# Side-chain variants of a minibinder against the MIP18 family protein YitW

The site addressed here on YitW, a putative MIP18 family protein from Acidimicrobiia, mixes leucines and prolines with acidic side chains, threonines and exposed backbone, much of it in loops. A binder must cover the nonpolar groups without depriving their polar neighbors of water or hydrogen-bond partners. Variants of an 88-residue helical minibinder were each compared with the baseline, the best design up to that point. All structures and binding effects were computed, not measured, and may be mistaken.

Target sequence: MALTNDPIEAIYNALRQVYDPELGLDIVSMGLIYRLEAEGDRVKIDMTLTTPGCPVSETLPEMARLAAANALGPDGECRIDFQIVWDPPWCPDLIEPESLAALGL

Starting binder sequence: PNWSPAEEAEFNRIMREAQAEAIRLSGGESALYAFVGLWALAKSLPSPEDAREAAEIFRELLLEGNPEILSSHRLVREEVRRRWEALQ

Here is the predicted structure of the unmutated complex.
Amino acid sequence: MALTNDPIEAIYNALRQVYDPELGLDIVSMGLIYRLEAEGDRVKIDMTLTTPGCPVSETLPEMARLAAANALGPDGECRIDFQIVWDPPWCPDLIEPESLAALGL
Amino acid sequence: PNWSPAEEAEFNRIMREAQAEAIRLSGGESALYAFVGLWALAKSLPSPEDAREAAEIFRELLLEGNPEILSSHRLVREEVRRRWEALQ
């Protein structure tokens, strides 16, 4: 099996290291990443949040943006297009089944 | 359950209202745990009307303010289910 230079896979793996502080799950397992795609010479990332309008929610997106940028190396911030989206609203059904089971749900 | 699109929309509306109420009453952090418990129970119920009843019970739990229950999604789920079953 060959290792990949795929920037999408690199970002995906980095985002799995960013944890939601309330549930203790990574943001990919939580279902918070709605889009992670190459778009021209950039990567488009759409992330949502569990709680609209909460001031604390601003920290998690910044952590995710930085993790994604760092996965691409020194010029990574120039290569990502990161935005917070609210539609569709997040719900617990988006949590990965294995992670939901680990919470006892 | 195999809900129609209209039933899914009504369920989602009910749950968003319940989440907003949880945020207002709890100040944020424990609200997600409690809401996940409600969602898991309510999604298992036969209809959106049953989910609305569950959400009303959840509101009562929030107002009671017992931190031992509200900080545990399992205990929220169990208590909402218990009270909901008692109403049936």

In the starting model, binder helix 2 presented Leu32, Tyr33, Phe35, Val36, Trp39 and Lys43 to a surface running from target Glu22 and Leu23 to Pro92 and Asp93. Binder helix 1 met target Thr50, Thr51 and Pro89, while helix 5 met target Leu103 to Leu105. Below, residues belong to the binder unless assigned to the target.

## Helices 1 and 2 and their connecting loop

Trial 1 combined Q19M in helix 1 with A40F in helix 2, and computed binding went up sharply. Met19 exchanged the glutamine's hydrogen bond to the target Thr50 backbone for packing against target Thr51. Ala40 had only grazed target Leu105, whereas Phe40 reached target Pro92, Leu100 and Leu105. Lys43 also gained packing with target Asp93, and Tyr33 lost its hydrogen bond to the target Glu22 backbone. Filling a nonpolar hollow plausibly helped, although neither edit was tested alone. Both entered the baseline.

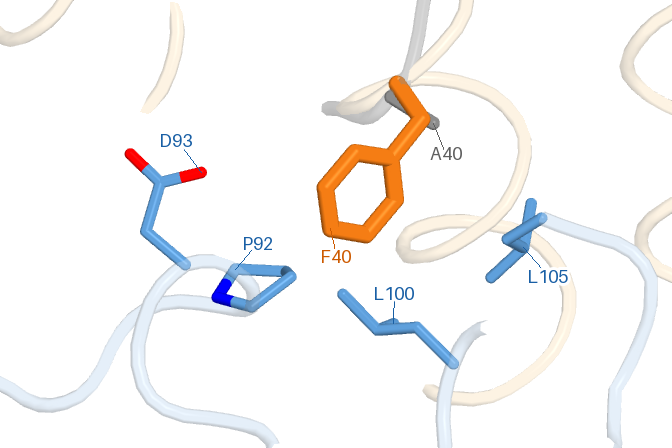
A40F is shown with the old side chain in gray, the new one in orange, and target Pro92, Asp93, Leu100 and Leu105 in blue. Only one of the repeated predictions is pictured each time, with dashes for its possible hydrogen bonds; some don't hold up in repeat predictions, and the text doesn't count them.

In trial 2, the loop edit G27W left computed binding essentially unchanged. Neither glycine nor tryptophan made a persistent target contact, so the large ring apparently had nothing to engage. Gly27 was retained.

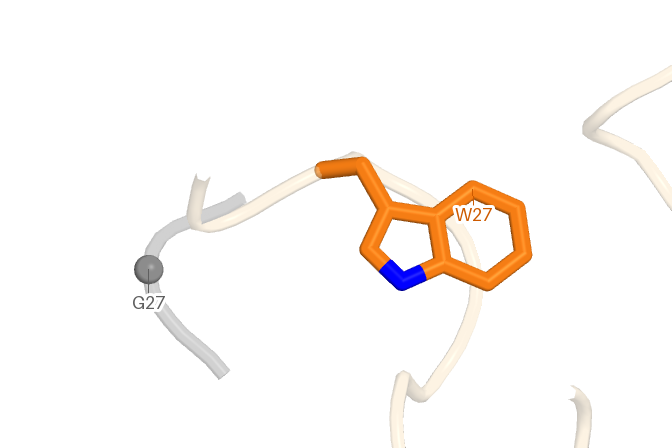
G27W is shown with the old binder laid onto the new pose and no target residue near enough to draw.

E29Q and K43Y, paired on helix 2 in trial 3, were strongly disfavored by the calculation. Glu29 had scarcely reached target Glu22, but Lys43 had lain against target Asp93 and formed a salt bridge with it. The variant could not be placed reliably. Loss of the charge pair was a plausible cause, though the edits were not separated, and neither was kept.

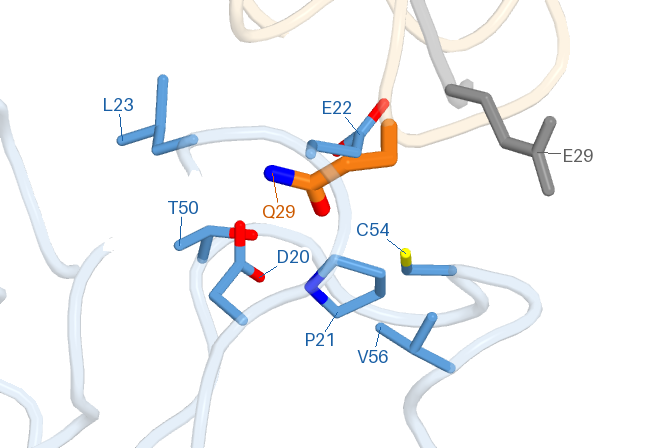
E29Q is superposed on the earlier pose, near target residues including Asp20, Glu22 and Leu23.

Trial 4 introduced V36A in helix 2, which was predicted to destabilize the complex greatly. Val36 had rested against target Leu23 and Pro92, linking two segments of the site, and the alanine variant had no dependable binding geometry. Removing two methyl groups probably left a central gap. The baseline kept valine.

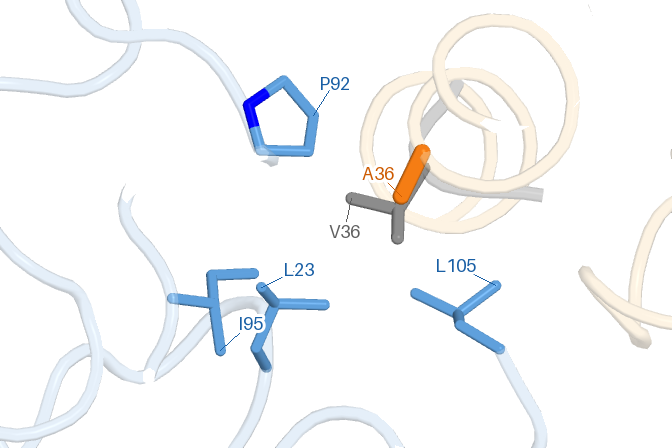
V36A is shown among target Leu23, Pro92, Ile95 and Leu105.

With L32P and Y33F in trial 5, computed binding went down steeply. Leu32, early in helix 2, had contacted target Glu22, Leu23, Thr50 and Trp90; proline met only target Thr50 and Thr51. Phe33 preserved the tyrosine's contact with target Leu23 and added target Glu22. The shorter reach at position 32 may have been responsible, but this trial could not apportion the loss. Both edits were dropped.

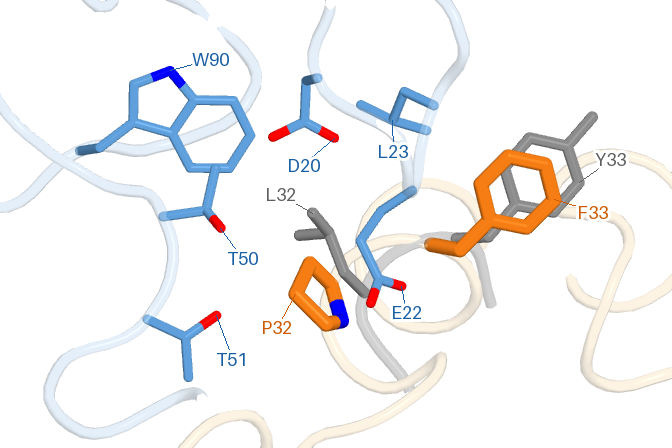
L32P and Y33F are shown near target residues including Glu22, Leu23, Thr50 and Trp90.

Trial 6, G27L, was computed to be about neutral and was not adopted. Like glycine, leucine found no lasting partner from this loop. Lys43 lost its packing with target Asp93, and His73 lost its hydrogen bond to target Leu103 and contact with target Leu105, without evident cost.

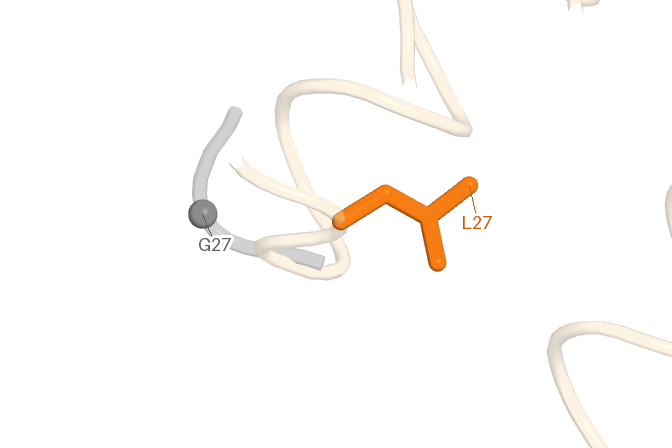
G27L is shown with the old binder superposed on the new pose and no target residue within drawing range.

The calculation strongly disfavored W39V in trial 7. From helix 2, Trp39 had covered target Cys91, Pro92 and Asp93 while hydrogen bonding to the aspartate. Valine offers neither a broad face nor a side-chain donor, which may explain why no reliable complex emerged. Trp39 stayed.

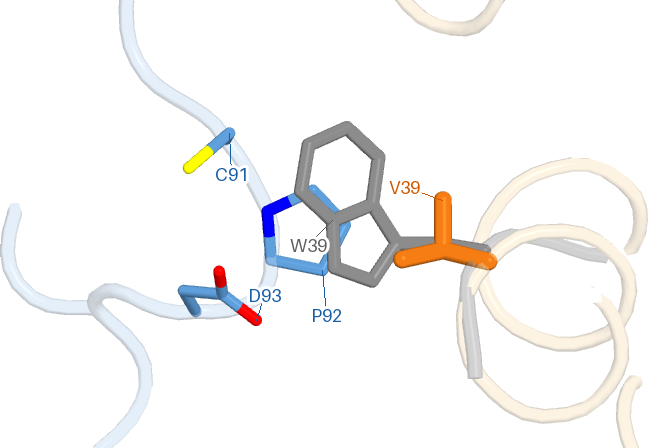
W39V is laid onto the earlier pose beside target Cys91, Pro92 and Asp93.

In trial 8, the helix 2 edits L32Y and F40W were computed to be highly unfavorable. Leu32 had fitted among target Glu22, Leu23, Thr50 and Trp90, and Phe40 against target Pro92, Leu100 and Leu105. The variant's placement was uncertain. Either larger side chain might have crowded its site or buried an unsatisfied polar group, and the pair was set aside.

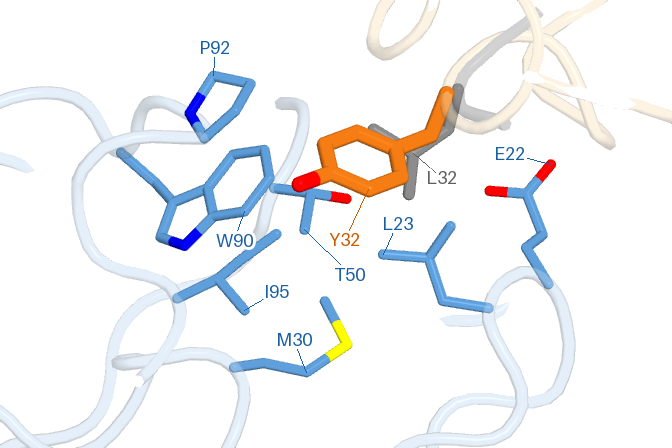
L32Y is laid onto the earlier pose among target residues including Glu22, Leu23, Thr50 and Trp90.

## Helices 5 and 2 at the target's C-terminus and loops

Trial 9 placed H73P in helix 5 and was predicted to stabilize the complex. His73 had contacted target Leu103 and Leu105 and hydrogen bonded to the backbone of the former. Pro73 kept only the target Leu105 contact, while Val36 gained one with target Ile95. A compact, rigid residue may have let the surfaces settle together, although the contacts did not establish this. The edit joined the baseline.

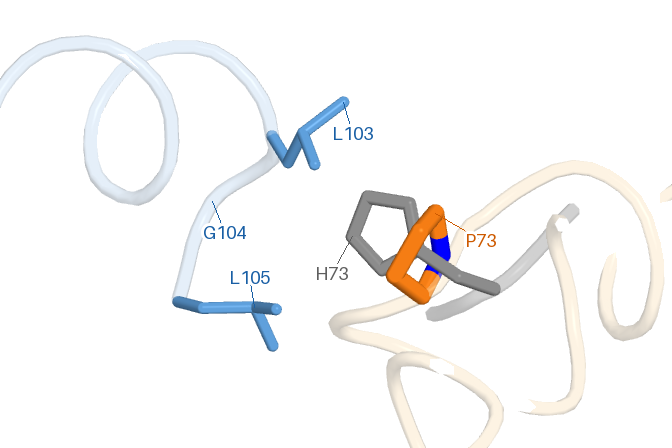
H73P is shown beside target Leu103, Gly104 and Leu105.

Trial 10 paired G28N in the loop with R77F in helix 5, and computed binding held steady. Position 28 had no regular target contact before or after. Phe77 touched target Leu105, as arginine had, but lacked its hydrogen bond to the target Gly104 backbone, suggesting that this bond contributed little. Neither edit was carried forward.

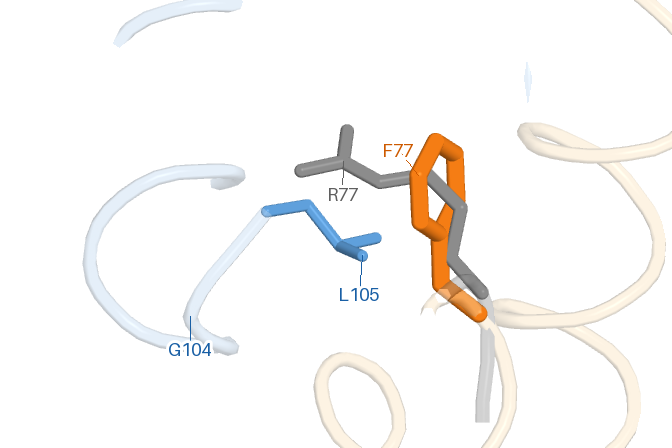
R77F is shown with target Gly104 and Leu105.

L32P alone, in trial 11, was disfavored by the calculation. Proline retained target Glu22 and Leu23 but lost target Thr50 and Trp90. Elsewhere, Pro73 gained contact with target Leu103, and Arg77 lost its bond to target Gly104. Both Pro32 variants thus lacked the target Trp90 contact, consistent with a need for leucine's reach. Leu32 remained.

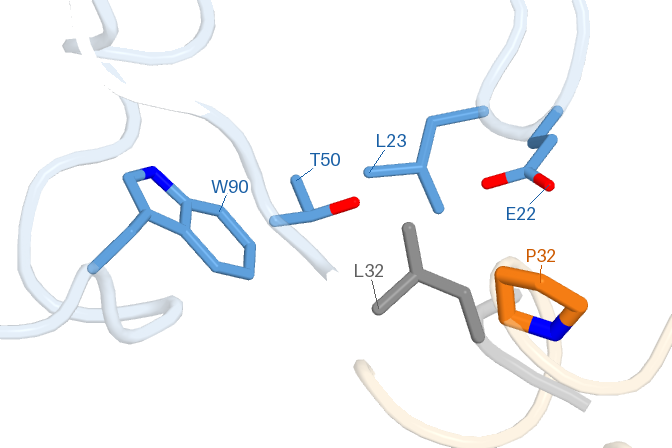
L32P is shown with target Glu22, Leu23, Thr50 and Trp90.

In trial 12, R77I was neither favored nor disfavored by the calculation. Isoleucine gave up the arginine's contacts with target Gly104 and Leu105. That target leucine now met Tyr33 and Val36 in place of Phe40 and Pro73, and Tyr33 hydrogen bonded to the target Leu103 backbone. These exchanges may have balanced out, and the baseline stood.

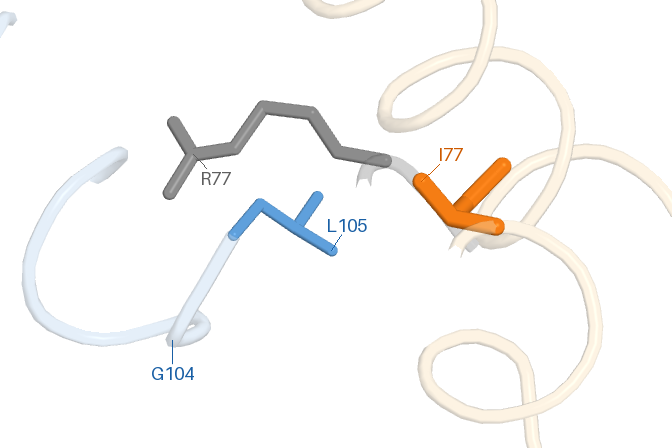
R77I is shown next to target Gly104 and Leu105.

R77K, in trial 13, made no appreciable difference to computed binding. Lysine preserved the positive charge and the contact with target Leu105, but not the hydrogen bond to target Gly104, which again appeared dispensable. Arg77 was left in place.

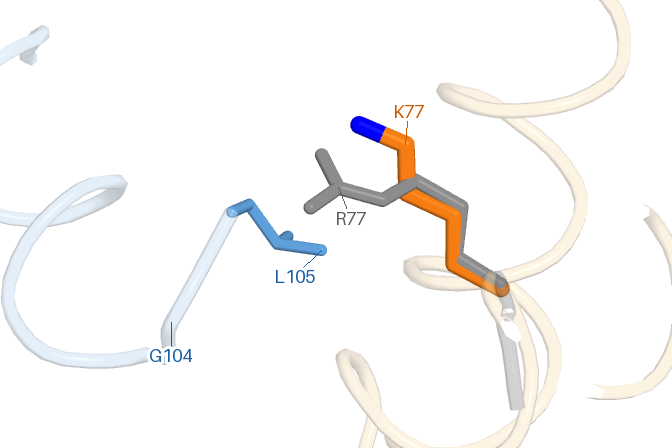
R77K is shown alongside target Gly104 and Leu105.

Computed binding went down with V36M in trial 14. Methionine maintained the valine's contacts with target Leu23, Pro92 and Ile95 and extended to target Leu105, so lost contacts could not explain the result. Taken with V36A, it suggested a closely sized space, underfilled by alanine and awkward for a long, flexible chain. The edit was discarded.

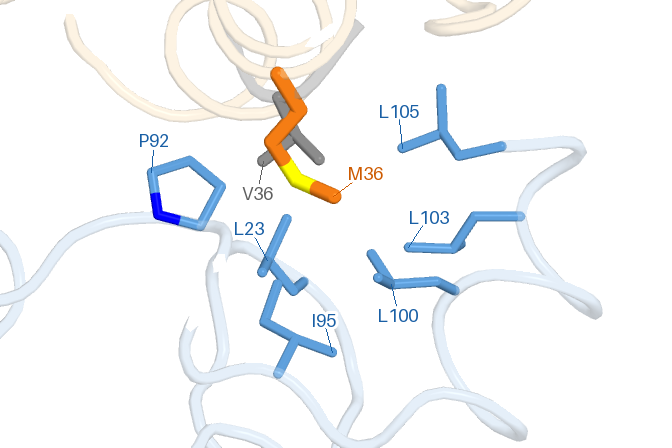
V36M is shown among target Leu23, Pro92, Ile95, Leu100, Leu103 and Leu105.

## The helix 2 face and the interface rim

Trial 15 introduced A31Y near the start of helix 2, and the edit was computed to be favorable. Ala31 had made no sustained target contact, whereas Tyr31 hydrogen bonded to target Thr51; Arg77 meanwhile lost its bond to target Gly104. Tyrosine's length presumably brought a hydroxyl within reach of this polar edge. The variant became the baseline.

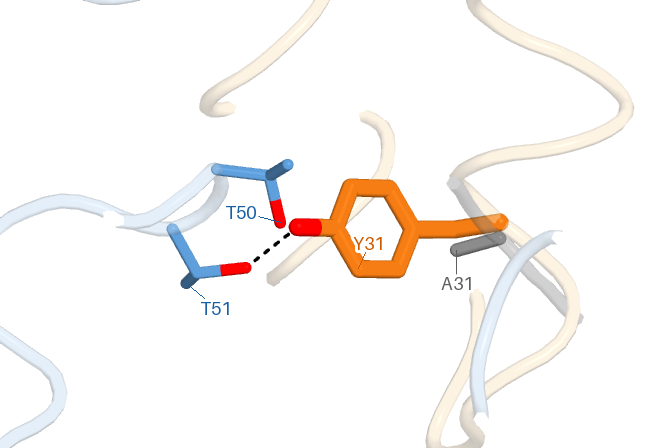
A31Y is shown with target Thr50 and Thr51.

The calculation favored Y33P in trial 16. Tyr33 had lain against target Glu22 and Leu23, and proline kept only the leucine, so the contacts did not account for the gain. Proline is often tolerated near a helix's N-terminus and may have helped fix the local backbone. Pro33 was carried forward.

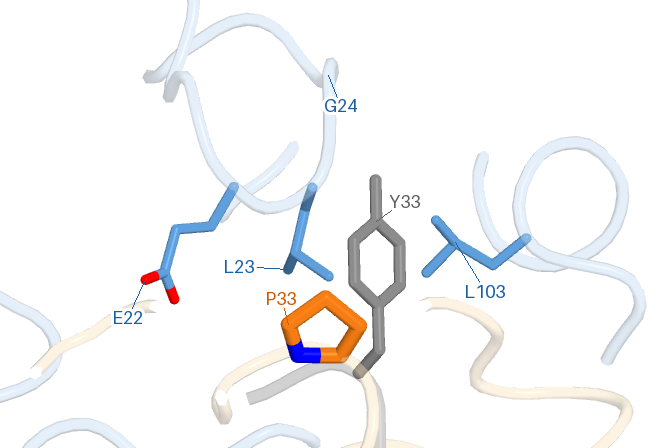
Y33P is shown near target Glu22, Leu23, Gly24 and Leu103.

Trial 17, the helix 5 charge reversal R74E, was predicted to leave the complex about as stable as before. Both side chains touched target Gly104, and Arg77 regained its hydrogen bond to that residue's backbone. The contact at position 74 seemed indifferent to charge, and Arg74 was kept.

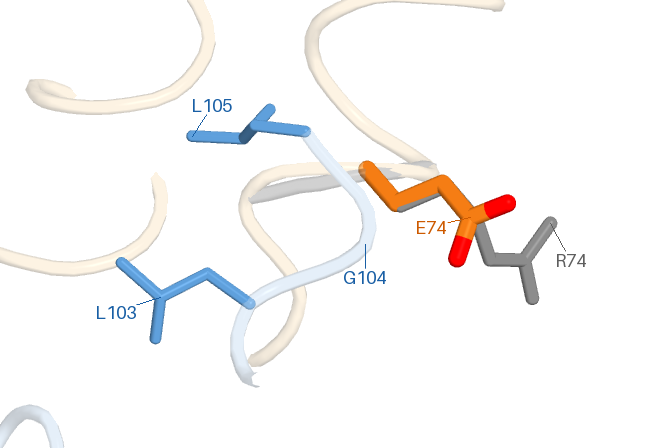
R74E is shown beside target Leu103, Gly104 and Leu105.

W39I, in trial 18, was predicted to destabilize the complex severely. Isoleucine still met target Pro92 but lost target Cys91 and Asp93, including the hydrogen bond. As with valine, nonpolar character alone apparently could not replace the indole's breadth and NH group. The baseline was unchanged.

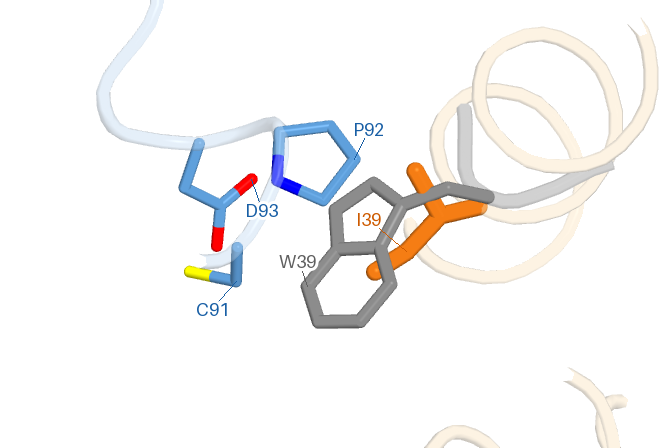
W39I is shown with target Cys91, Pro92 and Asp93.

In trial 19, E29I left computed binding roughly level and was not retained. Glu29 had only brushed target Glu22, and isoleucine made no consistent contact. This tolerance pointed toward K43Y as the costly edit in trial 3, without proving it.

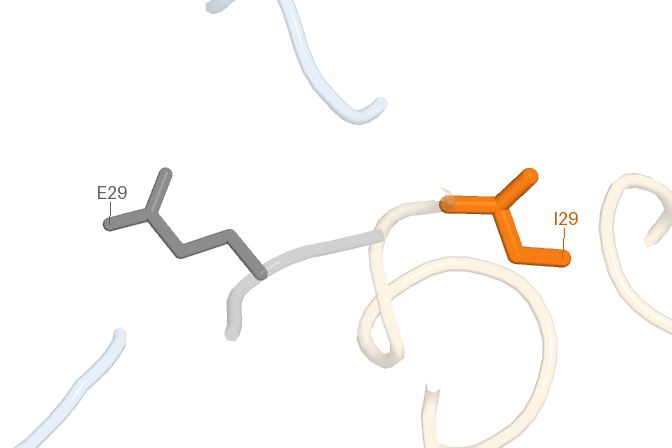
E29I is shown with the old binder laid onto the new pose and no target residue close enough to appear.

## The complete interface

The highest-ranked design was that of trial 16, carrying Q19M, A31Y, Y33P, A40F and H73P. Its computed binding was far above that of the start, and its interface was modelled with confidence.

Final binder sequence: PNWSPAEEAEFNRIMREAMAEAIRLSGGESYLPAFVGLWFLAKSLPSPEDAREAAEIFRELLLEGNPEILSSPRLVREEVRRRWEALQ

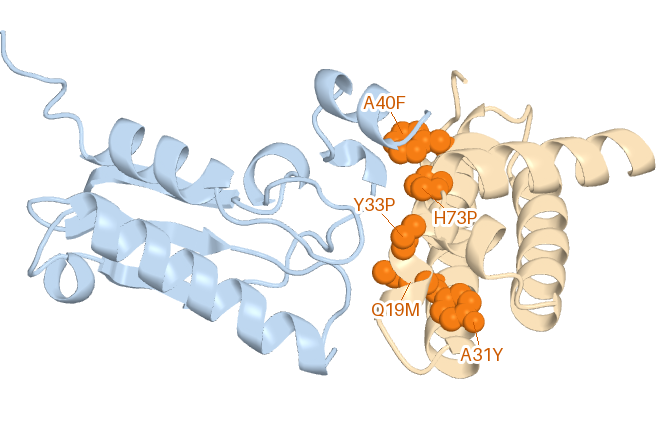
The whole final complex is shown with the target in pale blue, the binder in pale orange, and side chains that differ from the start as orange spheres.

The predictions favored an interface carried by binder helix 2, with closely sized nonpolar side chains. Leu32 spanned target Glu22, Leu23, Thr50 and Trp90; Val36 fitted between target Leu23 and Pro92; and Phe40 covered target Pro92, Leu100 and Leu105. Beside them, Trp39 supplied a broad ring and a hydrogen bond to target Asp93, which also paired with the positive charge of Lys43. Phe35 and Arg16 contacted target Pro92 and Pro89, respectively, but were never varied.

Around this core, the calculation preferred proline at binder positions 33 and 73, against target leucines, and tyrosine at 31. The Tyr31 hydrogen bond and the Met19 contact did not persist in the final model, so their roles remained uncertain. Substitutions tried at 27, 28, 29, 74 and 77 offered no predicted gain. The predictions argued against replacing Trp39 with a smaller aliphatic residue, shrinking or lengthening Val36, or placing proline at 32. On the weaker evidence of paired edits, they also favored keeping the charge at 43 and avoiding bulkier aromatics at 32 and 40 together.